The target was a bacterial gamma-glutamylcyclotransferase AIG2-like domain-containing protein.

Target sequence: MYIFGYGSLINNHSRQLTGQTGKAIPAVIQGLQRYWGKVDGSYKIAPLVARIGEGHCNGVLVVVDDISLQEFDRREKGYHRVRVNLDSIVCVSDECILEEGETVWVYVKDKTEVPCKHQPIVQTYVDTVLAGCLSISESFAKTFVETTHGWHHPLENDRHNPKYGNLAGVLDEHLYTIDRLIEQVRLPLK

Starting minibinder sequence: GEPLKVYHKGKPVYILKNFKELRRLVRRLMRRLRRLIREGVNPEEIDTVDEILRDIDRKYGPGFQ

Structure prediction before any mutation:
Amino acid sequence: MYIFGYGSLINNHSRQLTGQTGKAIPAVIQGLQRYWGKVDGSYKIAPLVARIGEGHCNGVLVVVDDISLQEFDRREKGYHRVRVNLDSIVCVSDECILEEGETVWVYVKDKTEVPCKHQPIVQTYVDTVLAGCLSISESFAKTFVETTHGWHHPLENDRHNPKYGNLAGVLDEHLYTIDRLIEQVRLPLK
Amino acid sequence: GEPLKVYHKGKPVYILKNFKELRRLVRRLMRRLRRLIREGVNPEEIDTVDEILRDIDRKYGPGFQ
């Protein structure tokens, strides 16, 4: 069975920290929207959240077993787990072969507050997710940026003193492309 | 300079020098959580490890979407 990861799970280095070292398959889910939000207001950094709705969301299918699923349920307190209709999953590569009857889960939060100055989007988290996307392709990174909502909310550039503790797999060569992609969605609040 | 403090029920349970030590702690706690879930015993210890991991996520990074 799989969990669909639409944020930090896209980055292989982030998955290694949390022990998801198995197969991860790029995919697109139709009828899922990703956005910057809040879980319960206790986070110092704005998380990514998702909801069922119009549009699509690219990410990765991460192989999990029953133990890993129980672990995810405990750590995703504040989200709820929904089953993804297999017909809504579009494979991004030839490696994406889902057998009939396969179970795919995603963690969603339908109603959330938006990021604020106290709980902002942070650049090092964006860098980490987009480095993961770029390891798949530039087209995948572009889709991530274009299909994520809420880029206009407060964003702190913390590259000089990172606030995100799981900053991994980000190369200096990634930063130029990340900056160009983010500029296209006009992130800064005025 | 300031050390990274990880809390459980208002008490500091880990004091770490840097993010490298924090990531090593997270790996150790994740392995312990998996073992405890697999063994199916001591739900209070499972909840304690889970709350510590959630304190880390709240302060230093949402990690699971």

All structures and binding effects described here were predicted, not measured.

Round 1 introduced L33R, R34D and D47E into the starting binder, which served as the initial reference. In binder helix 1, L33 grazed target E71, while R34 formed a salt bridge with E71, hydrogen-bonded to the T18 backbone and lay against G19 and I67. D47, in helix 2, paired with target R74. Predicted affinity fell sharply, and no reliable complex was obtained. An aspartate facing E71 would probably be repelled, although its effect could not be separated from the other two.

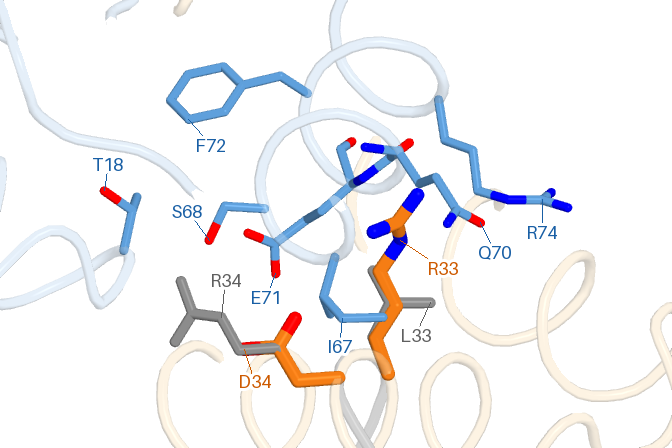
Binder R34D and L33R on the reference pose near target T18, I67 and E71, with old side chains gray, new ones orange and target residues blue. Each close-up shows one of several predicted models, with close polar atoms joined by dashes; the text counts only contacts that most of the models share.

Round 2 combined I37L in helix 1 with G61I and F64D in the binder's C-terminal loop. I37 had rested against target I67, Q70 and E71, and G61 had brushed I45 and Y164. F64 had contacted target T18 and R75, with a backbone hydrogen bond to S8. The variant scored far below the reference and could not be placed with confidence. Putting a charge where an aromatic ring had packed was one plausible cause.

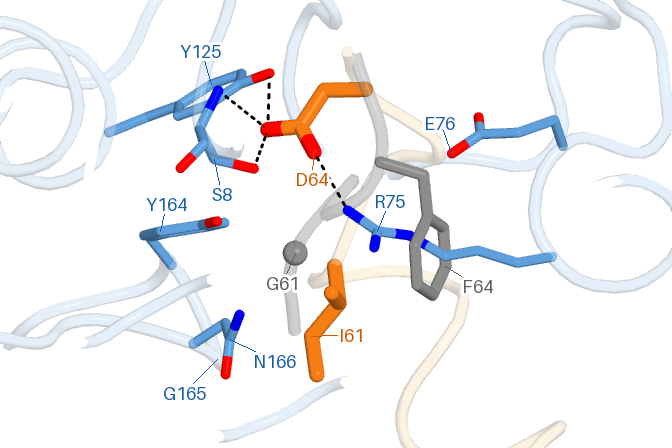
Binder F64D and G61I with target S8, R75, E76 and Y164.

Round 3 tested R27E, L53F and P62I. Binder R27 lay at the fringe of target Q16 and L17, L53 had no consistent partner, and P62 nestled against target Y43, I45 and P47. The predicted effect was strongly negative, leaving the binding mode unresolved. Proline restricts backbone motion, so its removal may have loosened the loop, but the other substitutions could also have contributed.

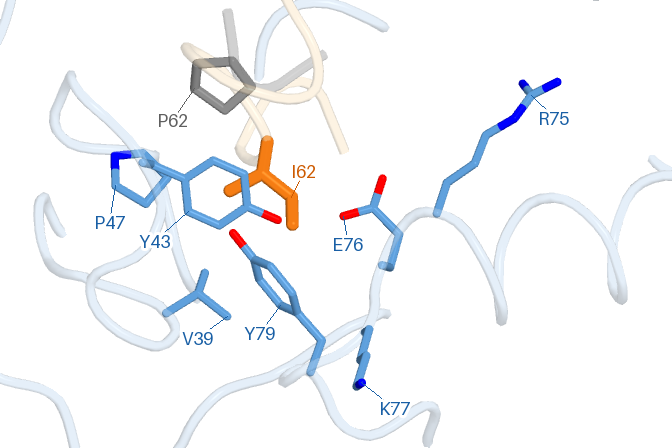
Binder P62I with target Y43, P47 and Y79.

In round 4, I46M altered a helix 2 residue that leaned on target R74. The substitution was predicted to be highly damaging, and no dependable pose emerged. Flexible methionine may have fitted less well than branched isoleucine, though the modest original contact did not explain so large a loss.

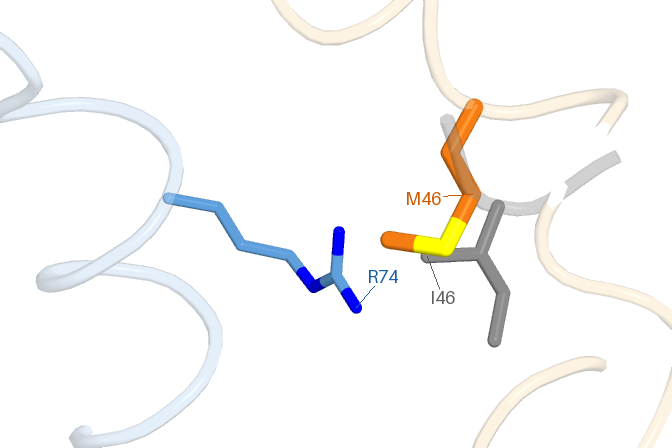
Binder I46M beside target R74, overlaid on the reference pose.

Round 5 applied R34M alone, replacing the arginine that bonded to target E71 and the T18 backbone. The modelled interaction became much weaker, with no well-defined complex. Methionine retains a long aliphatic chain but can make neither bond, which suggested that nonpolar packing was insufficient at this position.

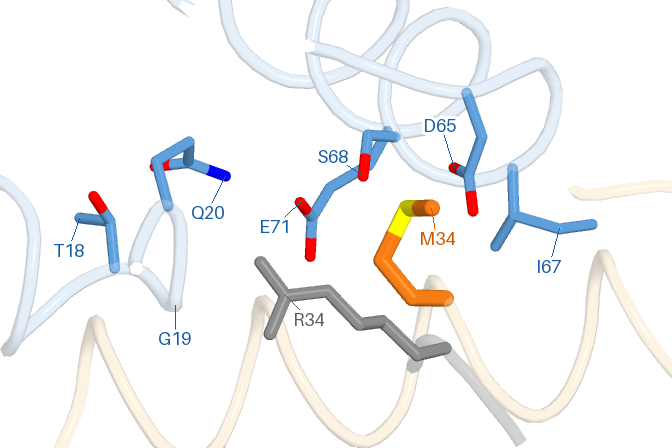
Binder R34M on the reference pose, with target T18, G19, I67 and E71.

Round 6 made the substitution R27Q in helix 1, where the arginine only skimmed target Q16 and L17. Predicted affinity was essentially unchanged, and the reference was retained. The glutamine settled against L17, but this contact brought no evident benefit, and the positive charge appeared dispensable.

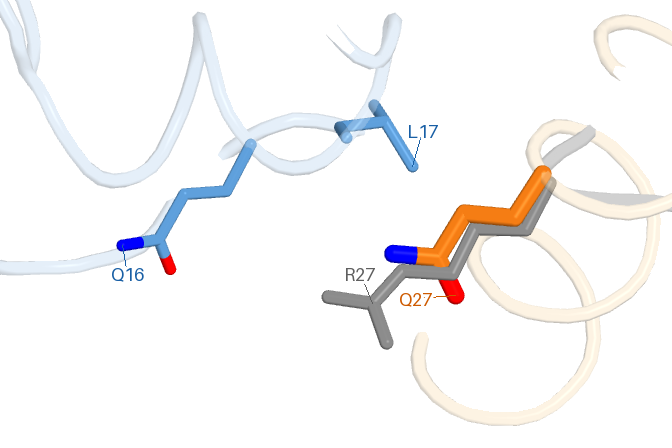
Binder R27Q with target Q16 and L17.

Round 7 brought together I46V, L53V and Q65M. Binder I46 adjoined target R74, whereas L53 made no lasting contact. The terminal Q65 formed main-chain hydrogen bonds with target Y6, G7 and L9, lay against Y6 and Y79, and hydrogen-bonded to E76 and Y79. This combination scored well below the reference. Its placement was uncertain, and the large loss could not be assigned to one substitution, although position 46 had already proved sensitive.

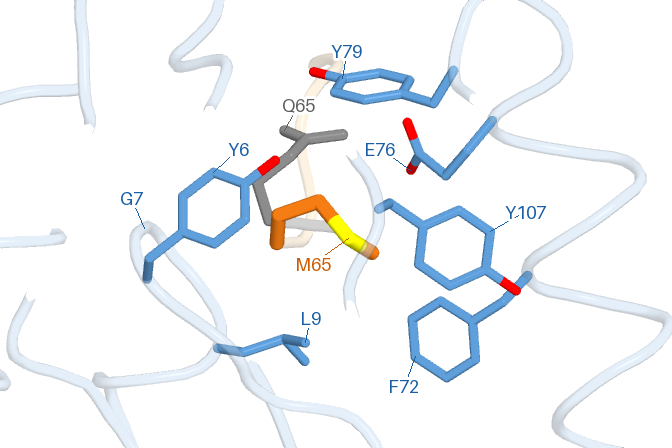
Binder Q65M with target Y6, F72, E76 and Y79.

Round 8 examined F64I, at the loop position whose ring lay against target T18 and R75. Predicted affinity fell steeply, and the variant had no convincing pose. Because isoleucine is also hydrophobic, the result pointed to a need for the size or flat shape of phenylalanine, a side chain well suited to lying along an arginine.

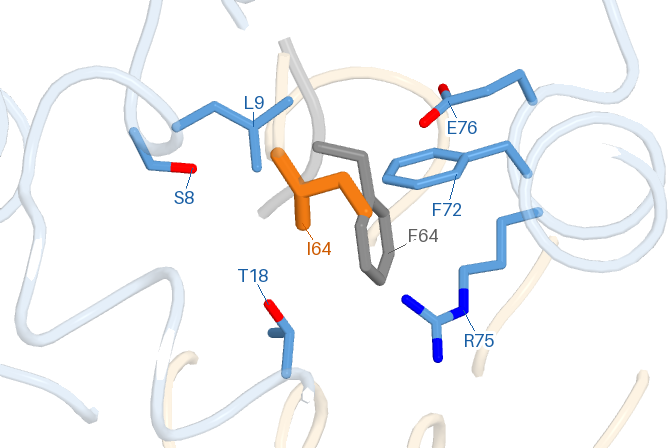
Binder F64I with target T18, F72 and R75.

In round 9, I37T placed a smaller, more polar residue where helix 1 met target I67, Q70 and E71. It was predicted to be tolerated, scoring about level with the reference, and was not carried forward. Threonine still touched I67 and Q70 but not E71. Binder M30 also lost contact with E71, as did I46 with R74, while P62 reached target Y164 and the F64 backbone bonded to E76. These gains and losses may have offset one another.

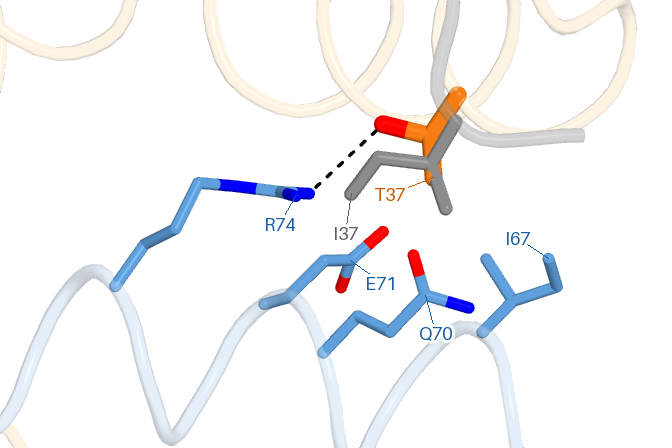
Binder I37T with target I67, Q70 and E71.

Round 10 changed helix 2 through D50R, R54K and Y60R. Binder D50 had rested on target R74, R54 had sat near the similarly charged K77, and Y60 had shared a main-chain hydrogen bond with G165. The set was predicted to be severely damaging and gave no trustworthy complex. Repulsion between the new R50 and target R74 was a possible contributor, but was not tested separately.

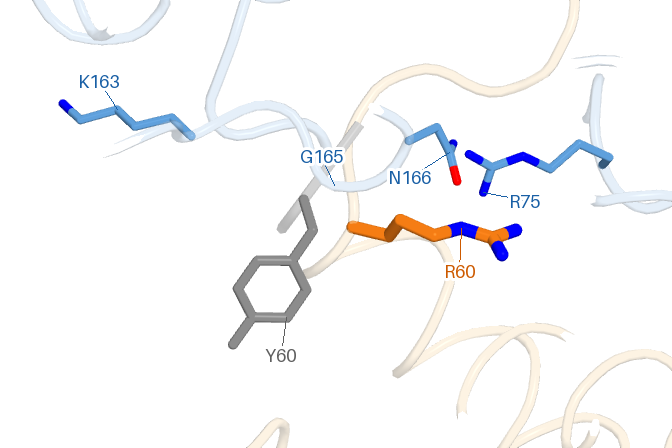
Binder Y60R with target K163, G165 and N166.

Round 11 reversed a charge with R54E, at the binder arginine close to target K77. The modelled interaction weakened greatly, and no pose could be assigned reliably. Simple electrostatics would have favored glutamate beside a lysine, so the contacts did not account for this result.

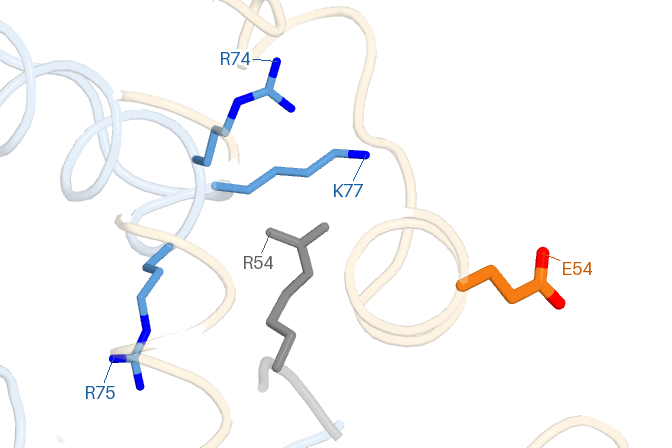
Binder R54E superimposed on the reference pose, with target R74, R75 and K77.

In round 12, R34V put a short, branched residue in place of the arginine that engaged target T18, G19, I67 and E71. The predicted effect was large and negative, and the bound geometry was undetermined. As with methionine, the likely cost was the loss of polar bonding next to E71. Valine is also less favorable in a helix.

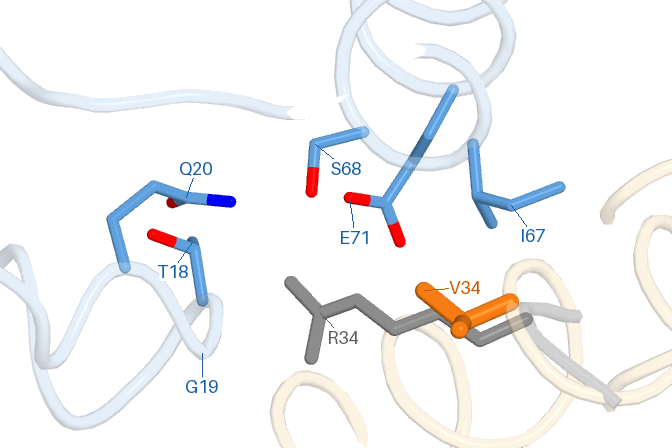
Binder R34V on the reference pose, with target T18, I67 and E71.

Round 13 grouped R34M, R54Q and Y60D, affecting the binder residues that respectively paired with target E71, neighbored K77 and bonded to the G165 backbone. The variant scored far below the reference and lacked a credible pose. R34M had caused a large loss by itself, so little could be inferred about the other two substitutions.

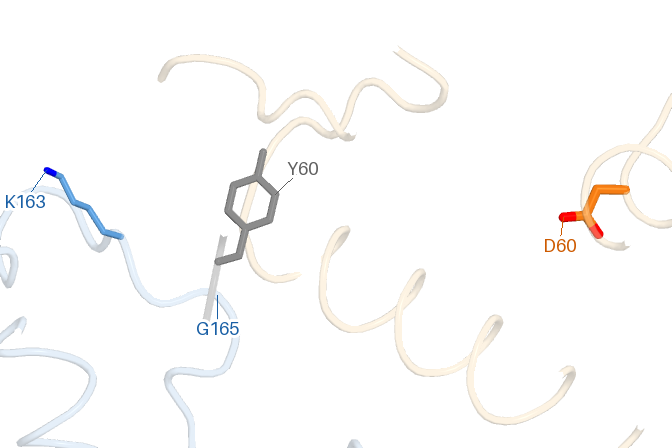
Binder Y60D overlaid on the reference pose, with target K163 and G165.

Round 14 tested Q65L at the binder's C-terminus, where glutamine hydrogen-bonded to target E76 and Y79 and its backbone engaged Y6, G7 and L9. Predicted affinity rose substantially, and this variant became the reference. Leucine kept the main-chain bonds to Y6 and G7, gave up the other hydrogen bonds, and fitted among target Y6, F72, E76, Y79 and Y107. This largely aromatic pocket probably suited a compact nonpolar side chain, which sheds water at less cost than an amide. Methionine had been tried here only alongside other substitutions, so it remained unclear whether any hydrophobic residue would serve.

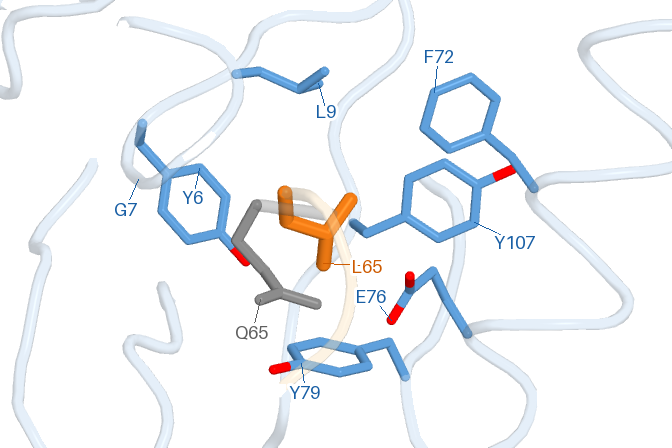
Binder Q65L with target Y6, F72, E76, Y79 and Y107.

Round 15 added R54Q, Y60I and F64Q to the reference carrying L65. Binder R54 lay near target K77 and Y60 bonded to the G165 backbone, while F64 contacted T18 and R75 and made a backbone hydrogen bond to E76. The modelled interaction became far weaker. Q54 bonded to the backbone of target R74, I60 kept the bond to G165 and packed against it, and Q64 touched T18, F72 and R75. Elsewhere, binder F19 parted from target P162, and I37 from E71. The new contacts may not have compensated for the removal of two aromatic rings, though no individual cause was isolated.

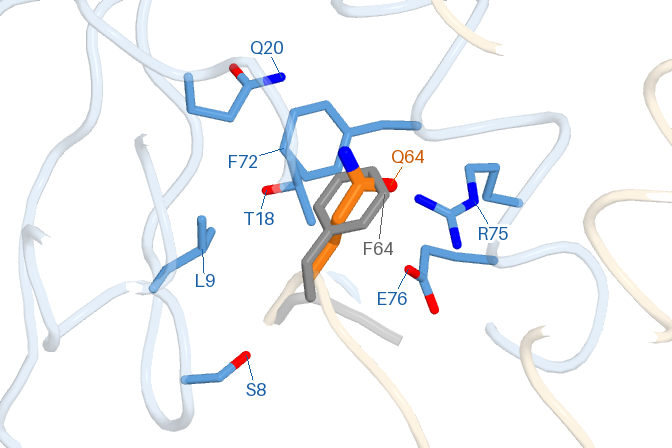
Binder F64Q with target T18, F72, R75 and E76.

Round 16 examined Y60L alone, at the end of helix 2, where tyrosine engaged target G165 through its backbone. The substitution was predicted to be very damaging. Leucine preserved that bond and packed against G165 and N166, while binder P62 gained a backbone bond to target Y164 and F64 packed against E76. However, F19 in helix 1 lost contact with target P162 and Y164. Since F19 had also lost P162 in the variant containing Y60I, the tyrosine ring may have helped to position this part of the binder.

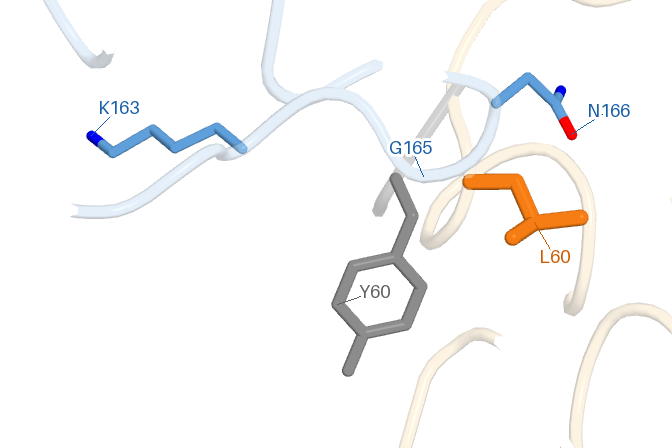
Binder Y60L with target K163, G165 and N166.

In round 17, G63F added a side chain to a loop residue whose only contact was a backbone hydrogen bond to target S8. It was predicted to be advantageous and joined Q65L in the reference. Phenylalanine maintained the S8 bond and lay against target L17, Y164, G165 and N166. Binder R23 gained contact with N166, and the P62 backbone bonded to Y164. Binder D57 exchanged its salt bridge with target R75 for a hydrogen bond to Y43, and I37 lost contact with E71. The ring probably filled space that glycine had left empty, bridging two segments of the target.

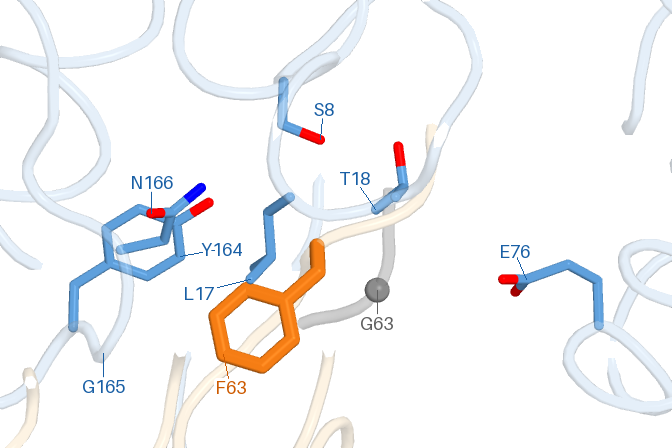
Binder G63F with target S8, L17, Y164, G165 and N166.

Round 18 combined R34H, D50T and K59R. In the reference, binder R34 lay against target I67 and formed a salt bridge with E71, D50 rested on R74, and K59 made marginal contact with K44. The predicted effect was positive, and all three substitutions were retained. H34 packed against I67 and E71 and hydrogen-bonded to the latter, T50 stayed on R74, and R59 approached the like charge of K44. Binder I37 regained E71, P62 packed against Y164, and R54 left K77 and bonded to the R75 backbone. Histidine may have been acceptable because, unlike methionine or valine, it preserved a polar bond to E71, but the gain could not be credited to any one substitution.

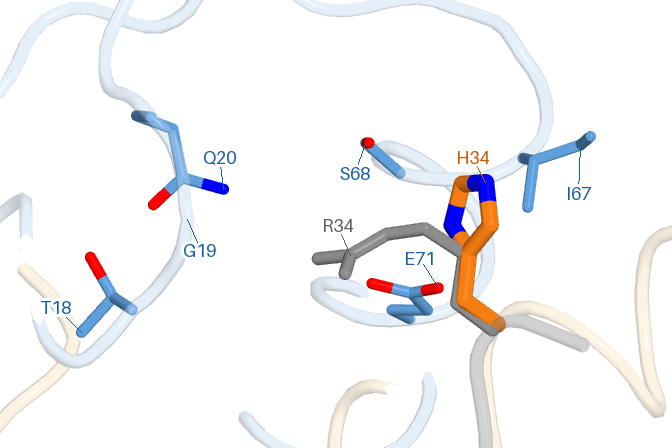
Binder R34H with target T18, I67 and E71.

The best design therefore carried R34H, D50T, K59R, G63F and Q65L. It scored far above the starting binder, and its interface was predicted with confidence.

Final sequence: GEPLKVYHKGKPVYILKNFKELRRLVRRLMRRLHRLIREGVNPEEIDTVTEILRDIDRRYGPFFL

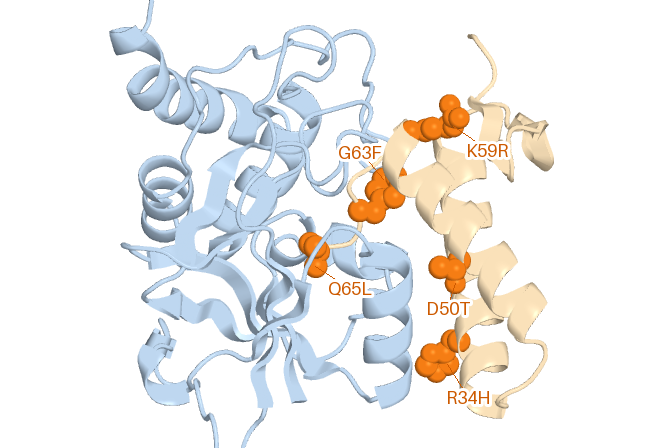
The whole final complex, with the target pale blue, the binder pale orange and side chains differing from the start shown as orange spheres.

Taken together, the predictions favored a binder whose C-terminal loop combined backbone hydrogen bonds with close hydrophobic packing. The clearest preferences were for leucine at position 65, among target Y6, F72, Y79 and Y107, and phenylalanine at 63, between target L17 and the Y164 to N166 segment. Phenylalanine was also preferred at 64, against target T18 and R75, where even isoleucine was predicted to be damaging. Binder P62 supplied further packing around target Y43, I45 and P47, although it was never varied alone.

Along the helices, the predictions favored a side chain at position 34 that could donate a hydrogen bond to target E71, either arginine or histidine, together with isoleucine at 46, arginine at 54 and tyrosine at 60. Positions 27 and 37 were more permissive, accepting glutamine and threonine respectively. The substitutions to avoid were aliphatic residues at 34, 60 or 64, methionine at 46 and glutamate at 54, even where they appeared to add a contact or relieve a charge repulsion.